Nanobody mutations at a loop-and-strand site on a DNA polymerase V subunit

An arginine projecting from a surface loop was the most distinctive residue of this site on the autoproteolytic subunit of the bacterial translesion DNA polymerase V. A glutamate lay in the same loop, and a nearby strand carried a phenylalanine, another glutamate and a tryptophan. All structures and binding effects described here were computed rather than measured, and may be mistaken.

Target sequence: MHVDAIYAPDLSTPYKLPVFIGRLPAGFPSPADDYIEGKLDLNRHLIKHPAATFFVRVTGDSMLEAGIHSGDILIVDRSLEATDGSVIVAALDGELTVKRLYQRAQTIRLLPENKNYQPIDIHPHQSFEIWGVVTNVIHAL

Starting nanobody (VHH): DVQLVESGGGLVQPGGSLRLSCAASESIAGVFSLAWYRQGPGEQRELVAVIFDDGDTIYADSVKGRFTISRDNAKNMVYLLMSNLRPEDTAVYYCNRRRGSPWGQGTQVTVSS

In silico complex, binder last:
Amino acid sequence: MHVDAIYAPDLSTPYKLPVFIGRLPAGFPSPADDYIEGKLDLNRHLIKHPAATFFVRVTGDSMLEAGIHSGDILIVDRSLEATDGSVIVAALDGELTVKRLYQRAQTIRLLPENKNYQPIDIHPHQSFEIWGVVTNVIHAL
Amino acid sequence: DVQLVESGGGLVQPGGSLRLSCAASESIAGVFSLAWYRQGPGEQRELVAVIFDDGDTIYADSVKGRFTISRDNAKNMVYLLMSNLRPEDTAVYYCNRRRGSPWGQGTQVTVSS
């Protein structure tokens, strides 16, 4: 899975939009329930560390089983430490890729989330840099 | 992988200053991020500061305003300038790339009156 665009977030203008959350009755339902619970600014909801966050648009299908499709936008946070099982954006041999990190003991692997692809072993001399941890996927239907 | 060697630790009084150095065995000009970590007695290793290749920095809340990370790509060095030191800053300090590289020996900082 390849990165084909990189964006910075714009938090200069708030966009608080109505949130529709259905409430499951815990007894007697209210017939006058308001479906709007409040307002939500997705940038402020999803972006925990604005100065450390960027967006990437991705292409390919190697991460399908993680729910990441070609054309998706990923939210990437540079302030987070990547750990075993993190989905990361990384530069590998000069190319940006998206994979699941396998990091146990002294072993580092980049795992696809698609059985048609093979894991990539990372060797100490290889050009490998972690750009950040993927926190969210924005997928158009 | 780039080998990183920490130095510059020592005993310092509260409120004092200390500069840690991290010497790289190869060029760091292409290294995306470099970081300082610390591990206090009986504690987990924690992130202290990060410096990216574009010069951006990130600090742990406990050290903001007191510590400054810098890098000198020409000398293959990463620095941590620690000011206004407190006893709770006592730890072994490590320099590493944020890619799961092996840890070095670290350098001991002891803040004691």
């Amino acid at each position: 899975m390849h990165v084909d665009a990189i964006y910075a977030p714009d938090l200069s203008t708030p966009y608080k939009l109505p949130v529709f959350i259905g409430r499951l009755p815990a007894g007697f339902p209210s017939p006058a329930d308001d479906y709007i619970e409040g307002k939500l600014d997705l940038n402020r909801h999803l972006i925990k560390h604005p100065a450390a966050t960027f967006f990437v648009r991705v292409t390919g299908d190697s991460m399908l089983e993680a729910g990441i499709h070609s054309g998706d936008i990923l939210i990437v946070d540079r302030s987070l430490e990547a750990t075993d099982g993190s989905v990361i954006v990384a530069a590998l041999d000069g190319e940006l890729t998206v994979k699941r990190l396998y990091q146990r003991a002294q072993t580092i692997r980049l795992l696809p989330e698609n059985k048609n692809y093979q894991p990539i072993d990372i060797h100490p001399h290889q050009s490998f840099e972690i750009w950040g941890v993927v926190t969210n996927v924005i997928h158009a239907l | 992988d780039v080998q990183l060697v920490e130095s510059g630790g020592g005993l310092v009084q509260p409120g004092g200053s200390l500069r840690l150095s991290c010497a790289a065995s190869e060029s760091i000009a292409g290294v995306f991020s470099l970081a300082w970590y610390r591990q206090g007695p009986g504690e987990q290793r924690e992130l202290v500061a990060v410096i990216f290749d574009d010069g951006d920095t990130i600090y742990a809340d406990s050290v903001k305003g007191r510590f400054t990370i810098s890098r000198d790509n020409a000398k293959n060095m990463v620095y941590l300038l620690m000011s206004n030191l407190r006893p709770e800053d006592t730890a072994v300090y490590y320099c590493n790339r944020r890619r799961g590289s092996p840890w070095g020996q670290g350098t001991q900082v002891t803040v004691s009156s």

Residues were numbered sequentially along each chain, without an antibody numbering scheme. Each variant was made from the best design so far, called the parent, and compared with it.

In the starting model, the target's Arg78 lay against the binder's Phe52 and formed a salt bridge with its Asp56, both in CDR2. The target's Glu81 was held by framework Tyr37 and CDR3 Arg98. Binder residues Phe32, Arg97 and Arg99 lined the target segment from Gln126 to Trp131.

(1) Asp54Ser + Arg99His underperformed the parent in silico. Asp54, in CDR2, had only grazed the target's Arg78, whereas Arg99, in CDR3, had hydrogen-bonded to the backbone of the target's Gln126 and Phe128 and rested against the Phe128 ring. The variant could not be placed reliably, so its new contacts were unknown, and neither mutation could be singled out.

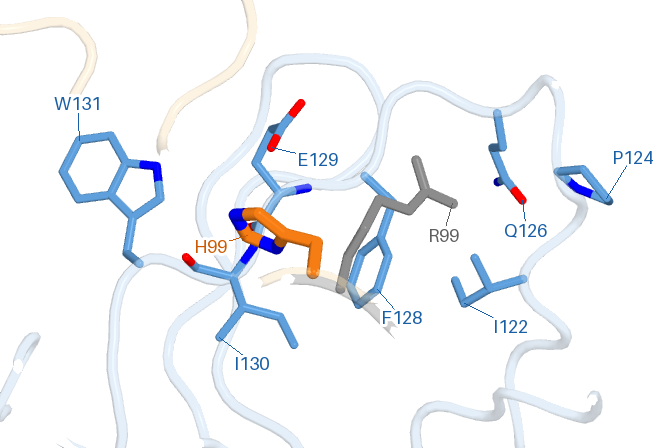
Arg99His, with the variant laid onto the parent's pose near target Gln126 and Phe128, showing the old side chain in gray, the new one in orange and target residues in blue. In every panel, a dashed line is a polar contact in that particular model; a bond that most other predictions lack is treated as absent in the text.

(2) Arg99Asn was expected to be a weaker binder. Asparagine can donate hydrogen bonds, but it is uncharged and much shorter than arginine, and it may have been a poor match for the target backbone at Gln126 and Phe128. No dependable model of the complex was obtained to check this.

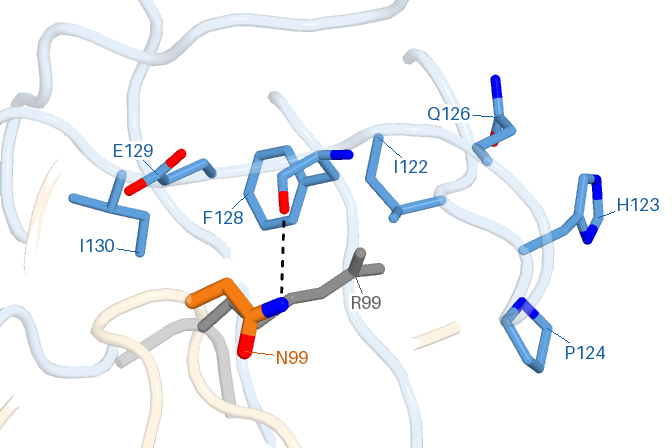
Arg99Asn beside target Pro124, Gln126 and Phe128.

(3) With Arg99Pro, the design underperformed in silico, and its position on the target was uncertain. Proline offers no hydrogen-bond donor in place of the arginine's, and its ring restricts the backbone, which may have forced an unsuitable shape on CDR3.

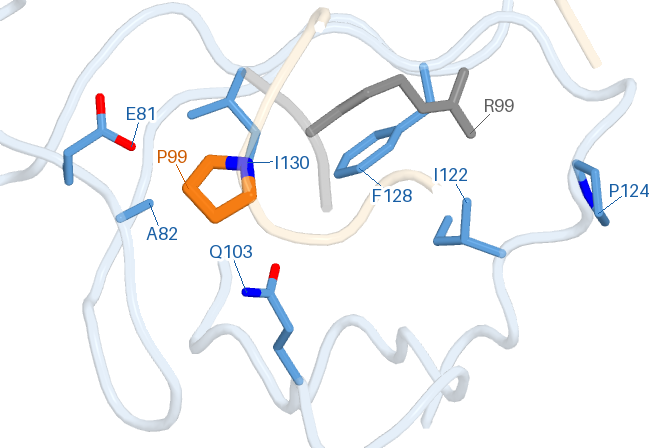
Arg99Pro, laid onto the parent's pose near target Phe128 and Ile130.

(4) Arg98Lys + Gly100Ala, both in CDR3, gave what was expected to be a weaker binder, with no well-defined binding mode. Arg98 had formed a salt bridge with the target's Glu81 while hydrogen-bonding to the backbone of its Arg78 and Leu80. Lysine keeps the charge but lacks the broad guanidinium group that can serve several acceptors at once. That was a plausible cause, although adding a methyl group at Gly100, which had lightly brushed the target's Gln103 and Ile108, could also have contributed.

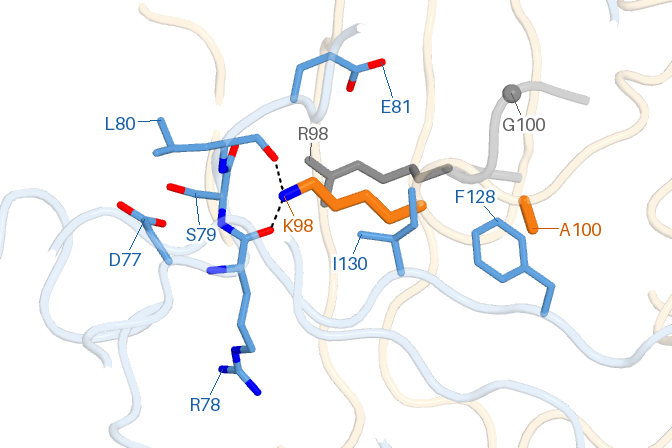
Arg98Lys + Gly100Ala, shown with target Arg78, Leu80 and Glu81.

(5) Arg99Lys underperformed in silico. Although lysine is long and positively charged like arginine, the variant did not settle convincingly on the target. Charge alone therefore seemed insufficient to reproduce the arginine's fit beside the target's Gln126 and Phe128.

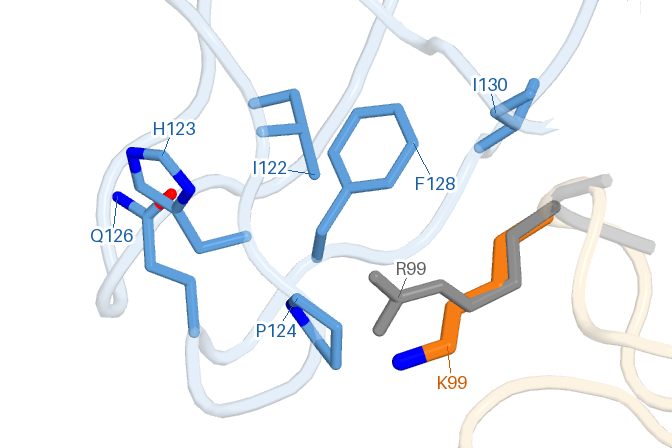
Arg99Lys near target Pro124, Gln126 and Phe128.

(6) Phe32Tyr + Ser101Leu was expected to be a stronger binder and became the parent. In CDR1, Phe32 had contacted the target's Glu129 and Trp131. Tyr32 stayed against Trp131 and hydrogen-bonded to the target's Arg78, as its added hydroxyl allows. In CDR3, Ser101 had made no consistent contact, whereas Leu101 lay against the target's Gln106 and Ile108. Meanwhile, the binder's Arg99 lost its hydrogen bond to the Phe128 backbone. Either the new polar link or the added nonpolar contact could have accounted for the gain.

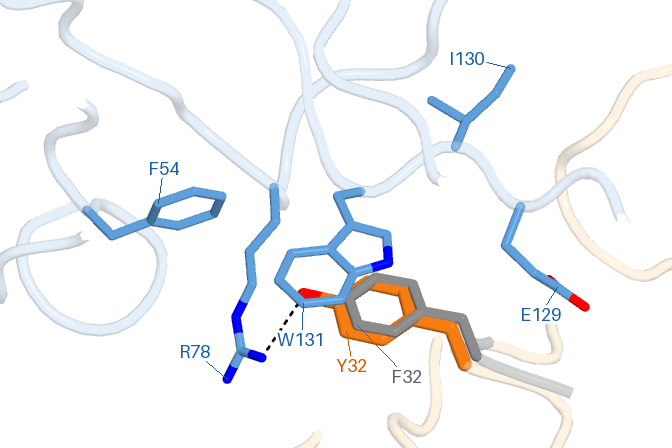
Phe32Tyr among target Arg78, Glu129 and Trp131.

(7) Val31Ile performed about as well as the parent in silico and was not retained. Both side chains at this CDR1 position made only marginal contact with the target's Glu129, so the extra carbon apparently found nothing useful to cover.

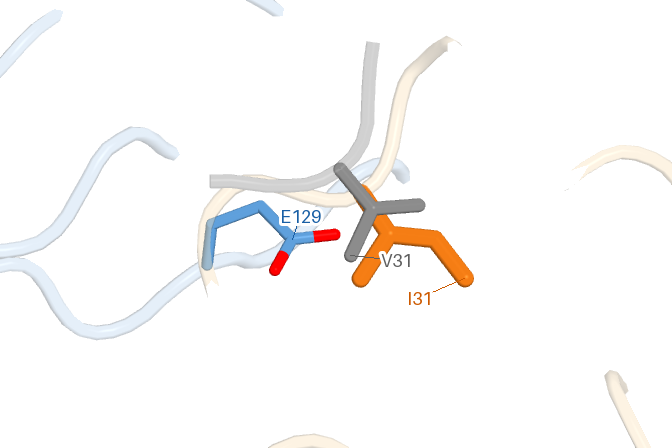
Val31Ile next to target Glu129.

(8) Asp56Asn left the expected binding essentially unchanged, and the parent was kept. The salt bridge from this CDR2 position to the target's Arg78 gave way to a glancing contact. The bridge thus appeared dispensable, perhaps because the binder's Asp54 also paired with Arg78 in this parent.

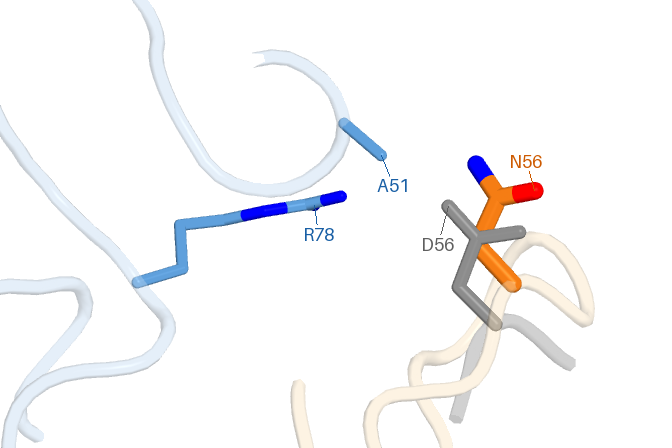
Asp56Asn with target Arg78 and Ala51.

(9) Ser33Asn was expected to be a much weaker binder. Ser33, in CDR1, had made only light contact with the target's Glu129 and Ile130, which did not explain so large an effect. The variant had no reliable placement, but there may have been too little room beside the target strand for a larger side chain.

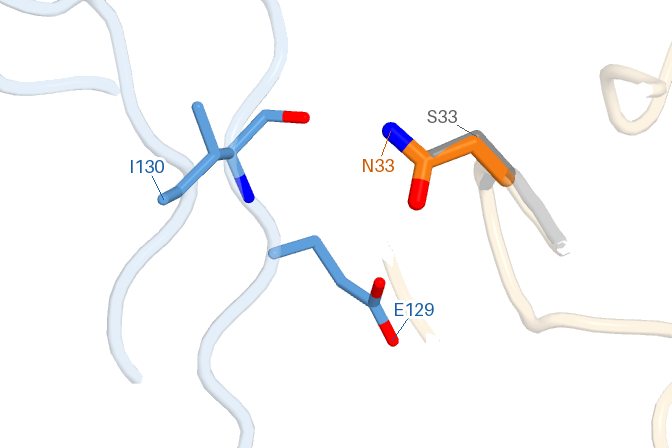
Ser33Asn, laid onto the parent's pose beside target Glu129 and Ile130.

(10) Phe52Ile + Leu101Val underperformed by a wide margin in silico, and the complex was poorly defined. The Phe52 ring had lain against the target's Arg78, a favorable pairing of aromatic face and cation that isoleucine cannot offer. Valine is shorter than leucine and may have fallen short of the target's Gln106 and Ile108. The two effects could not be separated.

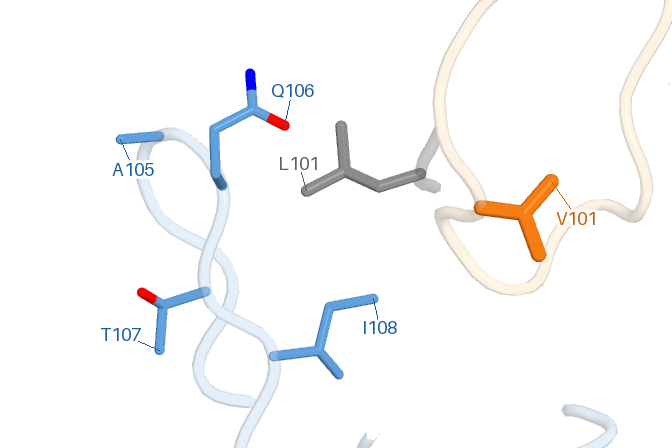
Leu101Val, laid onto the parent's pose near target Gln106 and Ile108.

(11) For Asp54His + Arg98Met, much weaker binding was expected. Histidine removed the negative charge that had paired with the target's Arg78. Methionine is long, but it can neither form a salt bridge with the target's Glu81 nor donate hydrogen bonds to that loop's backbone. Either loss could have mattered, and no trustworthy arrangement of the complex emerged.

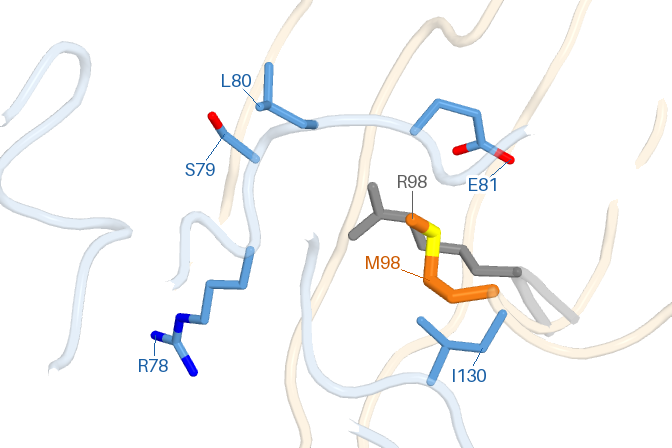
Arg98Met, laid onto the parent's pose by target Arg78, Leu80 and Glu81.

(12) Arg99Gly outperformed the parent by a wide margin in silico and replaced it. The arginine's hydrogen bond to the target's Gln126 and its close contact with Phe128 disappeared, and glycine only skimmed the target's Ile108, Phe128 and Ile130. Elsewhere, the binder's Arg98 gained a backbone-to-backbone hydrogen bond with Ile130, and its Tyr32 settled against Arg78. The binder's Arg97 lost its salt bridge with Glu129, and its Leu101 lost contact with Gln106.

Having no side chain and a flexible backbone, glycine probably let CDR3 sit closer to the target strand. The other replacements at this position all retained some bulk, which could explain the contrast, although they were made in a different parent.

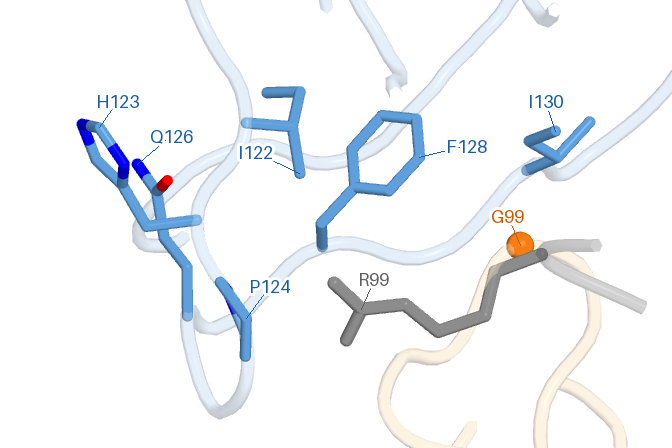
Arg99Gly near target Gln126, Phe128 and Ile130.

(13) Asp54Tyr + Pro102Met was expected to be a far weaker binder than the new parent. Tyrosine put a bulky neutral ring where a carboxylate had paired with the target's Arg78. Methionine replaced a rigid CDR3 proline that had rested on the target's His125. The variant's placement was too uncertain to show which mutation did more harm.

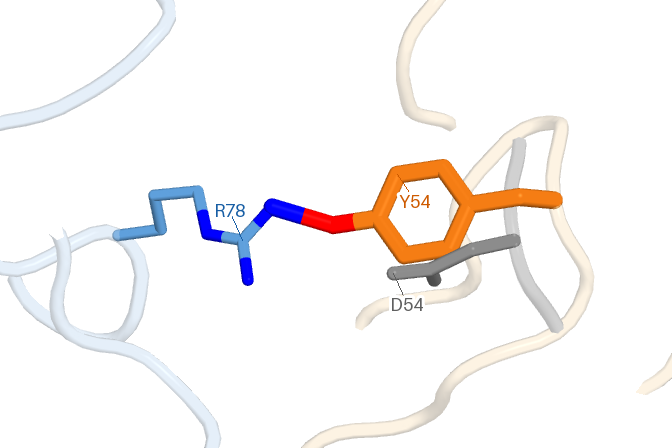
Asp54Tyr beside target Arg78.

(14) Pro102Gly strongly underperformed in silico. The proline's contact with the target's His125 was lost, and glycine made no lasting contact in its place. The binder's Tyr32 also stopped lying against Arg78, and a new contact between its Arg97 and the target's Glu129 did not compensate. Proline probably supplied both a surface for His125 and a constraint on the end of CDR3, so the flexibility that seemed helpful at position 99 was not useful throughout the loop.

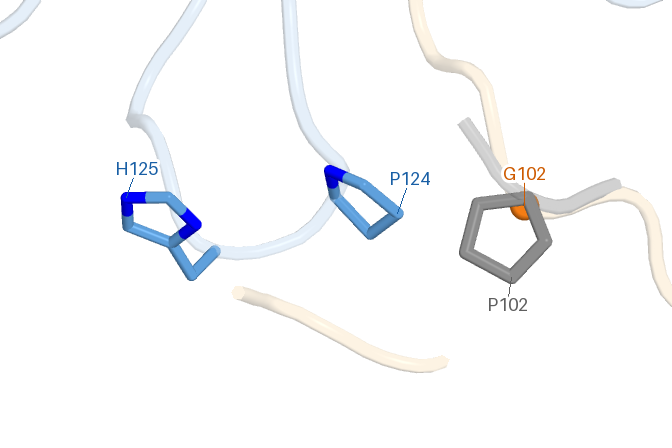
Pro102Gly near target Pro124 and His125.

(15) A much weaker binder was expected from Ser33His, which could not be positioned with confidence. Like asparagine, histidine is larger than the serine that had sat at the edge of the target's Glu129 and Ile130. Together, the two variants suggested a tight space, although neither demonstrated a clash.

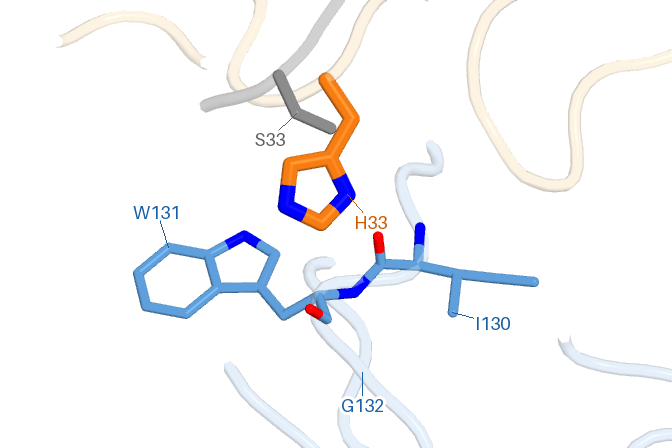
Ser33His alongside target Ile130, Trp131 and Gly132.

(16) Phe52Tyr underperformed markedly in silico and yielded no credible binding mode. The aromatic ring that had met the target's Arg78 was preserved, so the parent's contacts offered no clear explanation. The added hydroxyl may have been crowded, or buried without a partner.

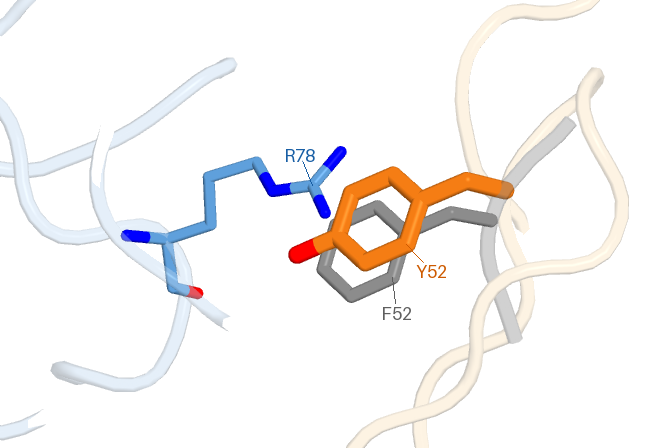
Phe52Tyr beside target Arg78.

(17) Gly30His + Phe52Asp was expected to be a far weaker binder, and its orientation on the target was unresolved. Aspartate could in principle pair with the target's Arg78, but it removed the ring that had covered that residue. Histidine added bulk in CDR1, where Gly30 had only just reached the target's Glu129. The result was consistent with a preference for phenylalanine at position 52 but did not isolate it.

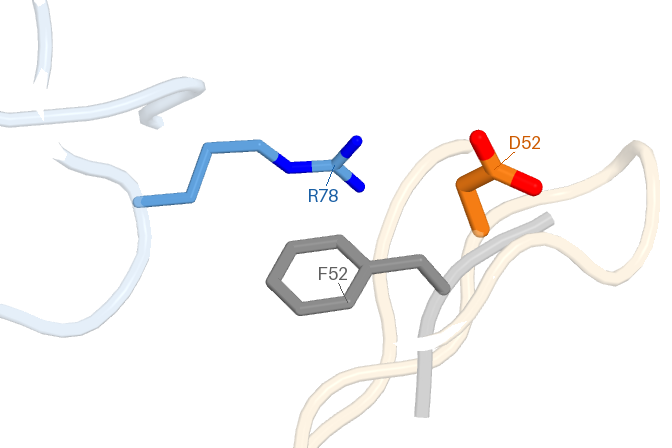
Phe52Asp next to target Arg78.

The best design overall was variant 12, which carried Phe32Tyr + Arg99Gly + Ser101Leu. It was expected to be a much stronger binder than the starting nanobody, and its interface was predicted with moderate confidence.

Final sequence: DVQLVESGGGLVQPGGSLRLSCAASESIAGVYSLAWYRQGPGEQRELVAVIFDDGDTIYADSVKGRFTISRDNAKNMVYLLMSNLRPEDTAVYYCNRRGGLPWGQGTQVTVSS

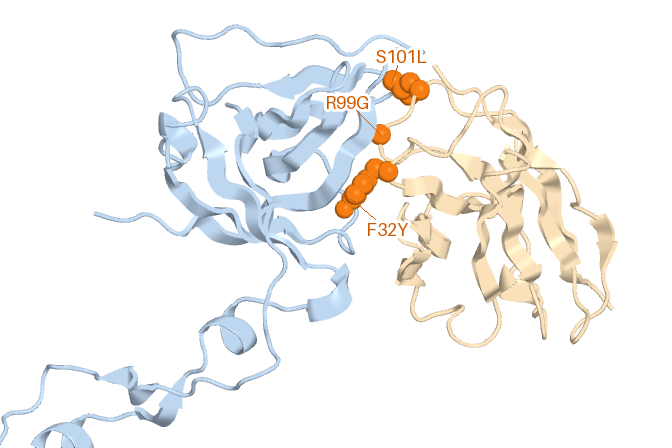
The final complex, with the target in pale blue, the binder in pale orange and side chains that differ from the start as orange spheres.

The predictions favored a binder that surrounded the target's Arg78 with aromatic and acidic side chains: tyrosine at position 32, which also met Trp131, phenylalanine at 52 and aspartate at 54. The neighboring aspartate at 56 could give up its charge with little effect. The target's Glu81 and the adjoining loop backbone were served by the binder's Tyr37 and Arg98. Replacements at 54 and 98 always fared worse, though each came with a second mutation.

Along CDR3, the predictions favored glycine at 99, which appeared to allow backbone pairing with the target's Ile130, followed by leucine at 101 against Ile108 and proline at 102 against His125. They argued against enlarging the binder's Ser33, replacing its Phe52 even with tyrosine, loosening its Pro102, or placing asparagine, proline or lysine at position 99.